Student: The target is a DUF732 domain-containing protein from Mycobacteriaceae, with this sequence: MRASIPAVASVSFSLILAATASADTDDEVFLQKLANDGIREFPHPLVQEGHSICHTIDLGPSGGGYVPDVLDRMSQTFHQWLTHQQTADLVVDSVLAYCPYDRDKLNF

The starting binder is this nanobody: QVQLQESGGGLVQAGGSLRLSCAASGNTSGINFMGWYRQAPGKEREFVAGIYGDEIGYADSVKGRFTISRDNAKNTVYLQMNSLKPEDTAVYYCAAGREVFTIDYWGQGTQVTVSS

In silico complex, binder last:
């Protein structure tokens, strides 16, 4: 006798959809900015990195968020994949997409 | 520790094809990125192609000509290189790491030489 499994879609969708739409919108803006700067590969890791950059900058200089120090560390991380200019563009694009309230910190 | 062993390099005429393999051994449970970099004489090592999770990336110079693939059962990645050009001449290095942006392990490299 075959066991039948009813297909039941039971997902609370309204909160999930709102969070997904918001994340997709900010992520789409971010990824478009990166594409304009010639950075197109590995979009999921790049989105994660953009949020991490903003989190770090939010901590302020005492937490490692002084933007020149962030740039130095990221240049060492990305030097075999990104040019120095593309690394700087990644930081700027992260701020503009995810933490625009930190924009003035880019004027160091 | 992870060991990476490349194979499949050699001499080929322009327009030809090669397939590189890289087998990973040891404790690979934390490896999320595997891919290929290359270093031509007098140049810095540069990204060629890679796989991170379900995402695949290529350098602009090889898009449409090279294809990366993975056999998870063998912990092996392959680079199919078609329409080879003299500019593709380099030592090709397998690379692996926990993240796409930070390489924890490098292979010894395999020479690819494309003659005109």

How does it sit on the target?

Tutor: All structures and binding effects here are computed predictions, not laboratory measurements. Numbering runs sequentially along each chain, without an antibody scheme.

The nanobody covers two stretches of the target, one around loop residue F42 and the helix after it, the other around helical F78, Q80 and W81. In CDR2, Y52 rests against target F42 and P45, while E55 lies against F42 and P43 and hydrogen-bonds to the backbone of H44. In CDR3, V100 meets target F42 and P45, and F101 spans P45, L46, F78 and W81.

The framework also takes part: F47 contacts target F42 and W81, and Y37 and W106 contact target Q80. Target E41 forms a salt bridge with binder K63 and a hydrogen bond with the backbone of Y58, in CDR2.

Student: The first step mutates the binder with G50->S and I56->L. What happens?

Tutor: The pair is predicted to weaken binding greatly. Both CDR2 residues originally graze target F42, and I56 also brushes E41. The variant has no reliable placement, so its new contacts are unknown, and the starting design remains the current lead.

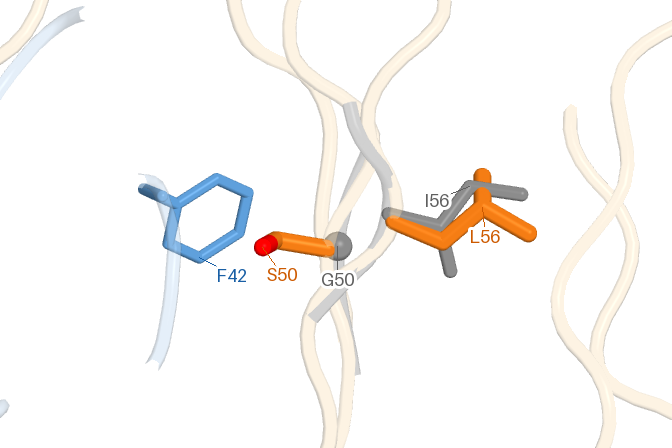
G50->S and I56->L are overlaid on the earlier pose near target F42, with old side chains gray, new ones orange and target residues blue. In every panel, a dashed line is a polar contact in that particular model; only those that persist from model to model count as bonds in the text.

Student: What about G57->E with Y58->P?

Tutor: This is expected to be a much weaker binder, with no dependable pose. Binder G57 lies lightly against target E41 and F42, so a glutamate might be repelled by E41. Proline could also disturb the backbone hydrogen bond from binder position 58 to E41.

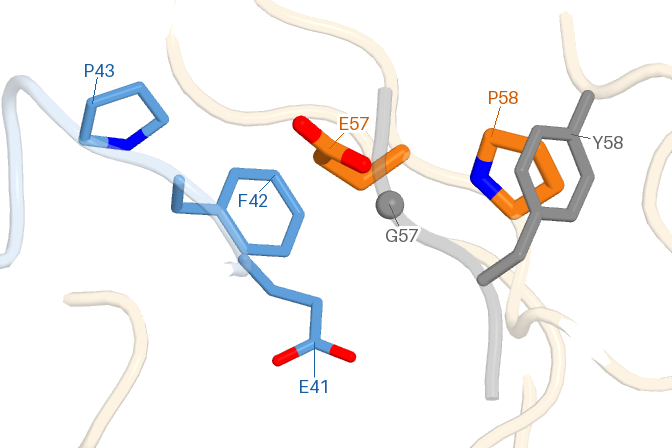
G57->E and Y58->P appear with target E41, F42 and P43.

Student: And F33->L with F101->T?

Tutor: That variant underperforms badly in silico. Binder F33 only skims target F42, but F101 covers the hydrophobic patch of P45, L46, F78 and W81. A small, polar threonine may cover it poorly, though no clear pose emerges to support this.

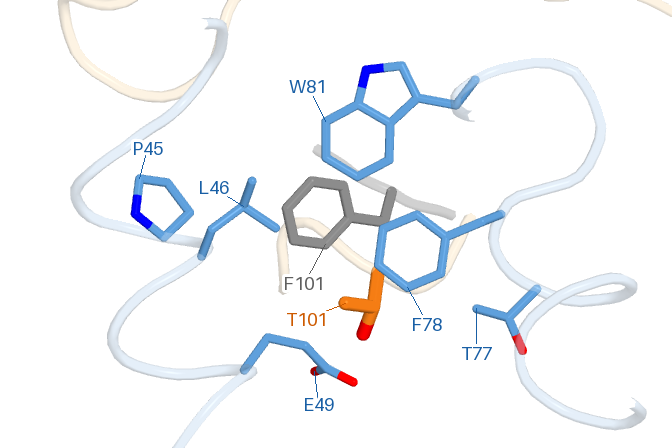
F101->T is shown among target P45, L46, F78 and W81.

Student: How do G50->M and E55->S fare?

Tutor: They are predicted to weaken binding sharply, leaving the arrangement uncertain. Methionine adds bulk near target F42, while serine may be too short to reach the backbone of target H44 as glutamate does. Either could be responsible.

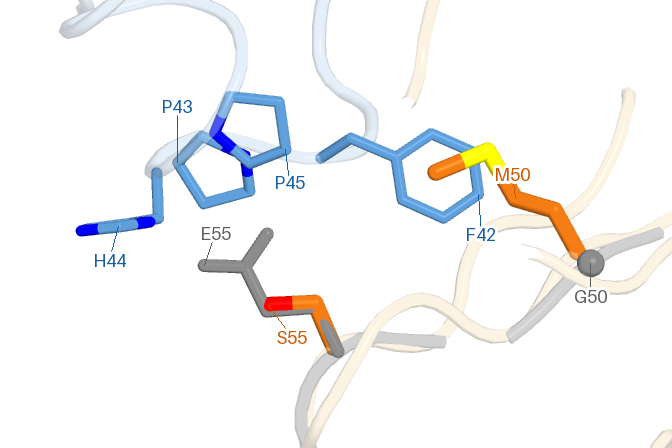
E55->S and G50->M are laid onto the earlier pose beside target F42, P43 and H44.

Student: The next step combines G57->S and I103->L.

Tutor: The result is predicted to bind far more weakly and cannot be placed reliably. Binder I103 has no lasting target contact, so suspicion falls on G57, beside target E41 and F42. Glycine fits tight spaces and allows unusual backbone angles, which even serine might disrupt, although an indirect effect from position 103 remains possible.

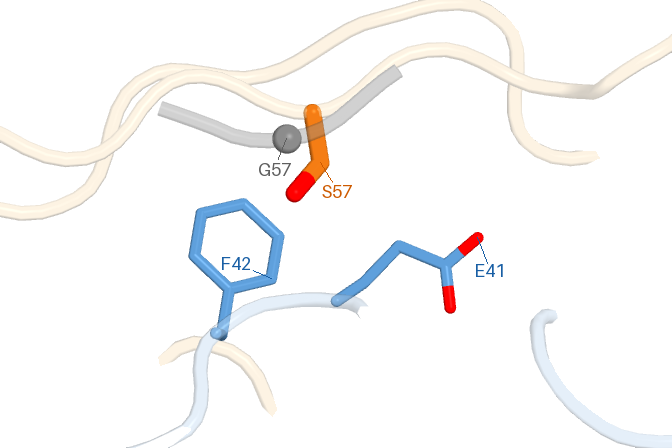
G57->S is drawn beside target E41 and F42.

Student: What do Y52->F and G57->R do?

Tutor: The variant is predicted to bind much worse, without a settled pose. Phenylalanine keeps the ring that meets target F42 and P45, losing only a hydroxyl. Replacing glycine with arginine is more drastic and seems the likelier cause, despite the opposite charge of nearby target E41.

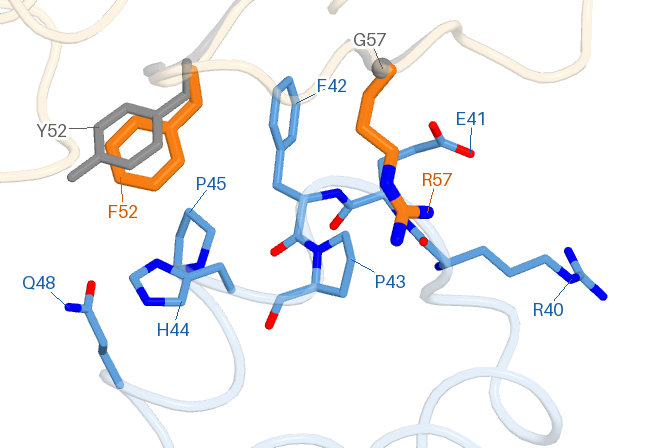
Y52->F and G57->R are superimposed on the earlier pose near target E41, F42 and P45.

Student: Suppose the mutations are E55->D and G57->D.

Tutor: A much weaker binder is expected, and its position is unresolved. The shorter acid at binder position 55 may miss the backbone of target H44, and the second aspartate puts negative charge near target E41.

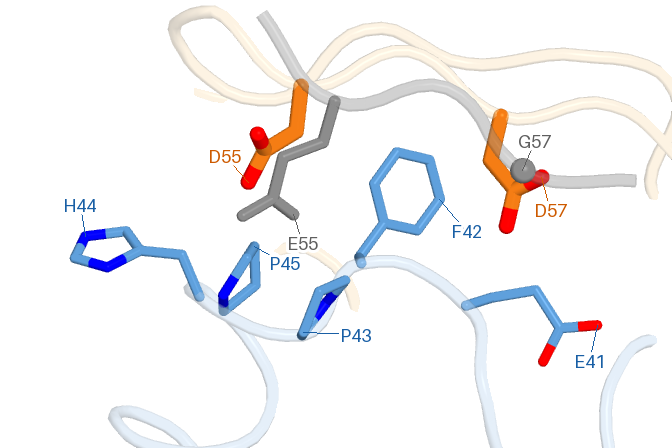
E55->D and G57->D appear with target E41, F42, P43 and H44.

Student: What about G53->I, G97->S, R98->E and V100->P together?

Tutor: Predicted binding is about the same, so the current lead stays. Binder positions 53, 97 and 98 make no consistent target contact before or after. P100 keeps valine's contact with target P45 but loses F42, while binder E55 gains a hydrogen bond to target H44. These changes may offset each other.

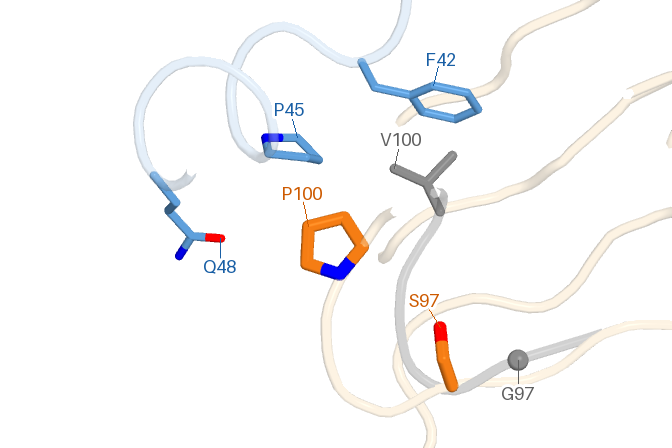
V100->P and G97->S are shown with target F42, P45 and Q48.

Student: And F33->Y, G50->P, G57->Y and F101->L?

Tutor: This combination underperforms severely in silico, yielding no trustworthy pose. It replaces both glycines beside target F42, adds a hydroxyl to another neighbor of F42, and removes the ring lying against target F78 and W81. The effects cannot be separated.

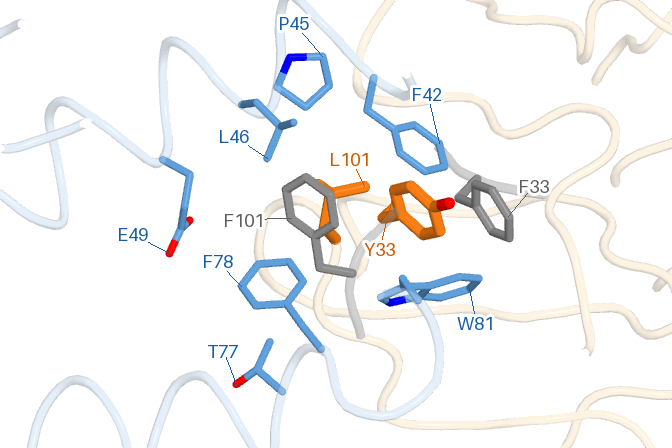
F101->L and F33->Y are drawn with target F42, P45, F78 and W81.

Student: How does G53->R with T102->R turn out?

Tutor: It is predicted to strengthen binding, and both mutations enter the current lead. Binder T102 only grazes target T77, whereas R102 lies against it and forms a salt bridge with target E49. Arginine suits such a spot, with a long stem for packing and a positive tip for the acid. Position 53 shows no persistent contact on either side of this comparison, so R102 is the likelier contributor, though it is not tested alone.

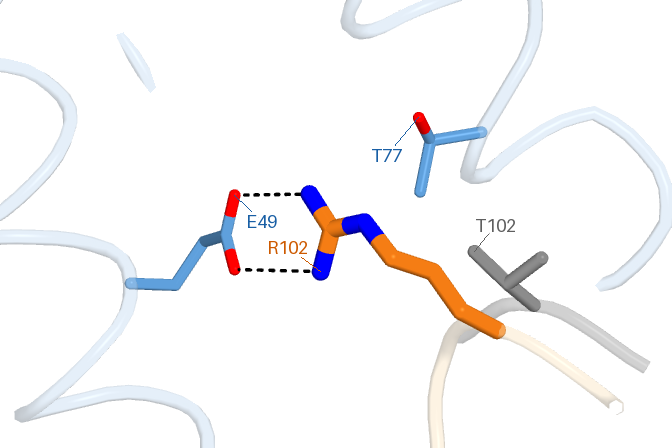
T102->R is shown beside target E49 and T77.

Student: From there, what do G50->S, Y58->M, V100->A and F101->M do?

Tutor: They are predicted to weaken binding greatly, and no clear complex emerges. Alanine offers less surface to target F42 and P45, and methionine trades a flat ring for a flexible chain by target F78 and W81. The CDR2 mutations near target E41 and F42 could matter as much.

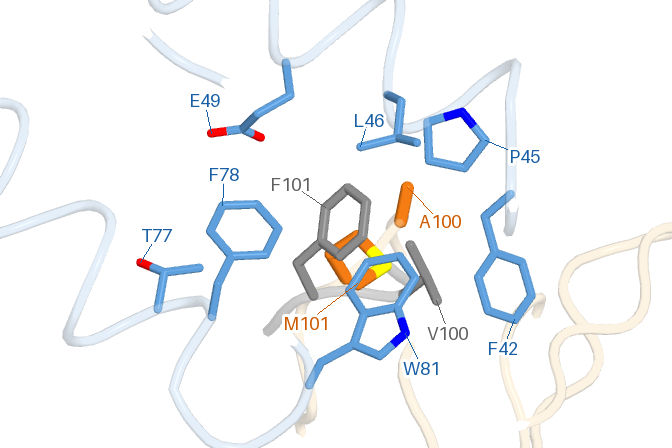
F101->M and V100->A are overlaid on the earlier pose with target F42, P45, F78 and W81.

Student: What about G30->S, I56->T, V100->F and F101->P?

Tutor: This variant is predicted to bind more tightly and becomes the current lead, with all four mutations. Binder F100 keeps valine's contacts with target F42 and P45 and also reaches W81. P101 retains target F78 and W81 but gives up P45 and L46. Plausibly, the larger ring at position 100 takes over part of its neighbor's job. Binder S30 has no regular contact, like the glycine it replaces, and T56 skims target E41 and F42 as isoleucine does.

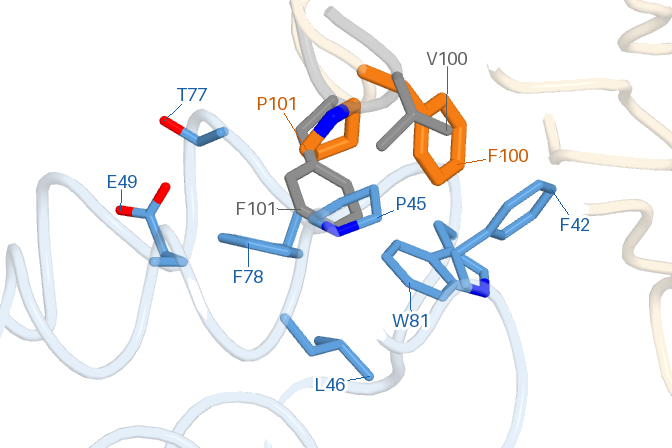
F101->P and V100->F appear among target F42, P45, L46, F78 and W81.

Student: The next step is T28->I with E99->D.

Tutor: It outperforms the current lead in silico, so both mutations carry forward. Neither binder position touches the target consistently, before or after, so their contacts do not explain the gain.

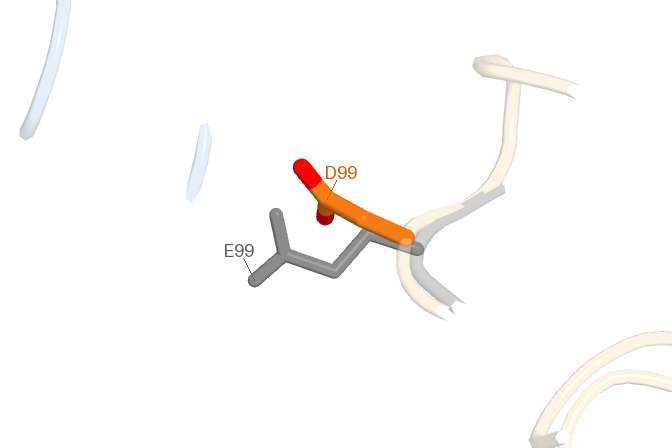
E99->D is shown with no target residue close enough to draw.

Student: How about I51->V, G57->A, Y58->W and F100->Y?

Tutor: That is expected to be a far weaker binder, with no reliable placement. In the current lead, the first three positions only brush target E41 or F42. Tyrosine adds a polar hydroxyl where F100 meets target F42, P45 and W81, which might be costly, but so might losing G57.

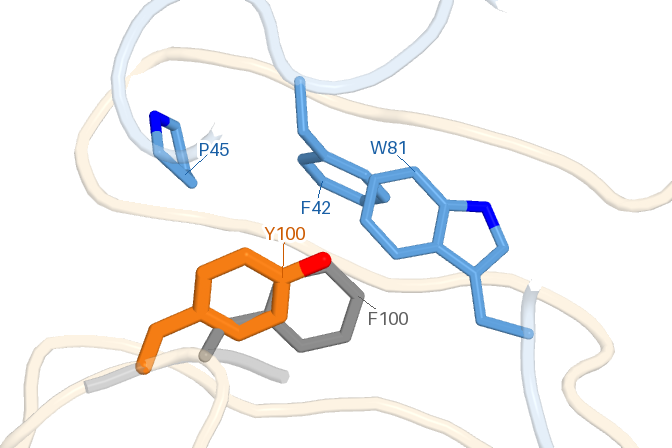
F100->Y is laid onto the earlier pose beside target F42, P45 and W81.

Student: And Y52->M, G57->R, F100->K and R102->P?

Tutor: The variant is predicted to bind far worse, and its pose is undetermined. Besides replacing G57, it removes two rings that meet target F42 and P45 and brings a charge to that hydrophobic surface. Proline also cannot make arginine's salt bridge with target E49.

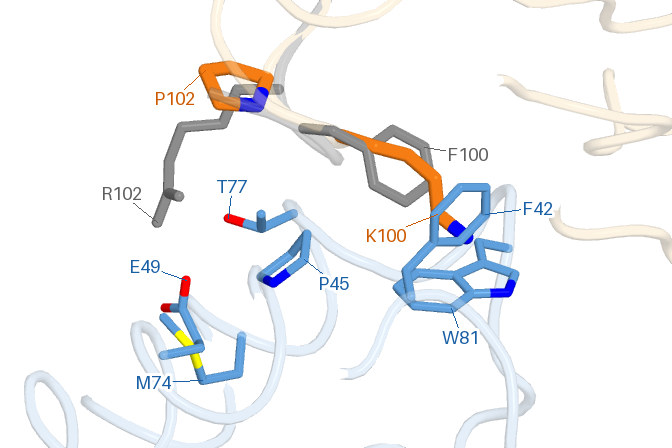
R102->P and F100->K are superimposed on the earlier pose with target F42, E49, T77 and W81.

Student: What happens with Y52->Q and E55->H?

Tutor: They are predicted to weaken binding sharply. In the current lead, Y52 and E55 together cover target F42 through P45. The new contacts are uncertain, but glutamine lacks the broad ring, and histidine may not reproduce the hydrogen bond to the backbone of target H44.

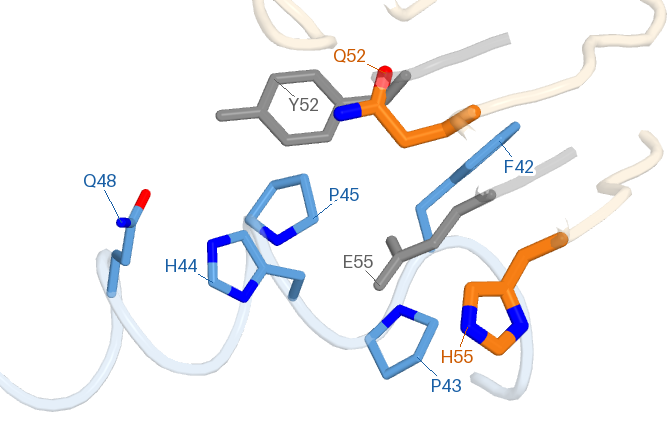
E55->H and Y52->Q are drawn with target F42, P43, H44 and P45.

Student: What about G50->P with F100->M?

Tutor: The pair underperforms heavily in silico, with no convincing pose. Proline may strain the binder backbone near target F42, and methionine, although hydrophobic, may fit target F42, P45 and W81 less well than a ring.

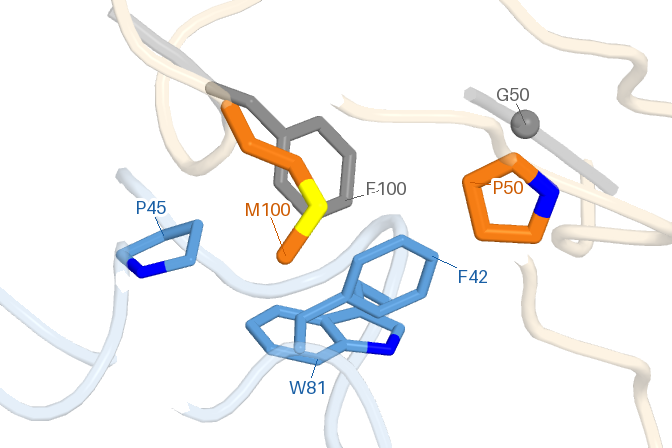
F100->M and G50->P appear beside target F42, P45 and W81.

Student: And G50->K, Y52->F, T56->I and F100->M?

Tutor: This variant is predicted to bind much more weakly, and it sits differently. All four positions leave target F42. Binder K50 lies against target H55 and D58, with a hydrogen bond to the first and a salt bridge to the second. F52 meets target H55, I56 grazes target L59, and M100 rests on target Q48. These new contacts apparently do not make up for the original fit.

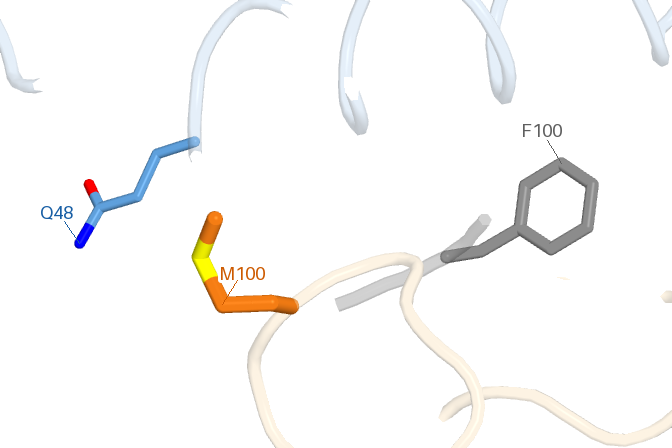
F100->M is shown by target Q48, with the old binder laid onto the new pose.

Student: How do G50->R and R102->Y fare?

Tutor: They give what is expected to be a much weaker binder, lacking a dependable pose. Arginine may crowd the space beside target F42, and uncharged tyrosine cannot keep the salt bridge with target E49.

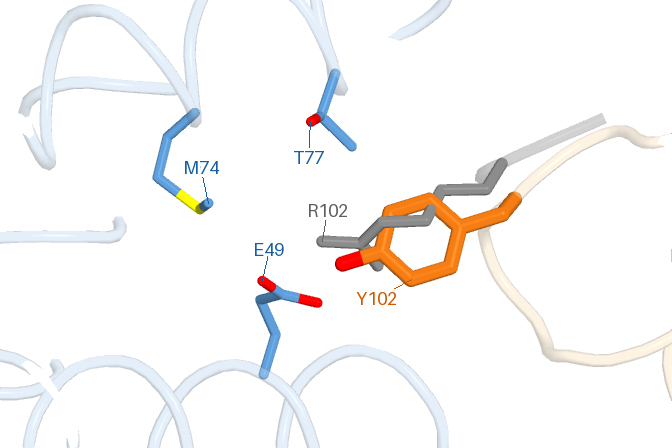
R102->Y is overlaid on the earlier pose near target E49, M74 and T77.

Student: Which design comes out best overall?

Tutor: The one carrying T28->I, G30->S, G53->R, I56->T, E99->D, V100->F, F101->P and T102->R. It is predicted to bind far better than the start, and its interface is modelled with confidence. In that model, binder R53 also hydrogen-bonds to target H44, while framework R45 and the backbone of F47 hydrogen-bond to target Q80.

Its sequence is: QVQLQESGGGLVQAGGSLRLSCAASGNISSINFMGWYRQAPGKEREFVAGIYRDETGYADSVKGRFTISRDNAKNTVYLQMNSLKPEDTAVYYCAAGRDFPRIDYWGQGTQVTVSS

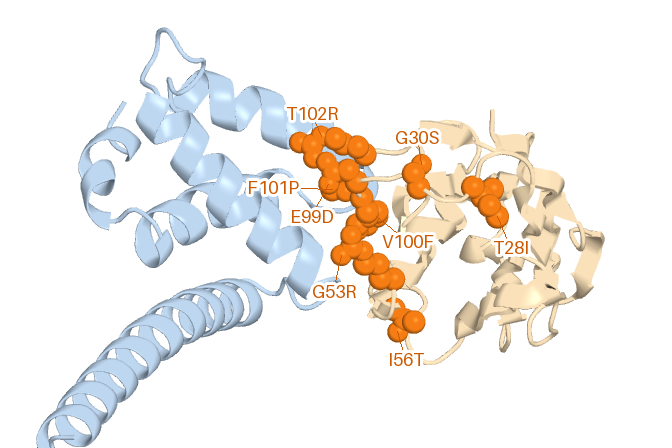
The whole final complex shows the target in pale blue, the binder in pale orange and side chains that differ from the start as orange spheres.

Student: So what does this target want from a binder?

Tutor: The predictions favor hydrophobic cover over target F42, P45, F78 and W81, supplied by aromatic rings at binder positions 47, 52 and 100, with a compact proline at 101 alongside F100. Around that patch they favor polar partners: binder E55 for the backbone of target H44, K63 for target E41, R102 for target E49, and framework Y37 and R45 for target Q80.

They also favor keeping binder G50 and G57. Every variant replacing either is predicted to bind far worse, which suggests that even lightly contacting residues can be essential to the fit. Since mutations always come in groups here, each position's role remains an inference. On that evidence, avoid side chains at those glycines, polar or charged replacements on the hydrophobic patch, and loss of the positive charge at binder position 102.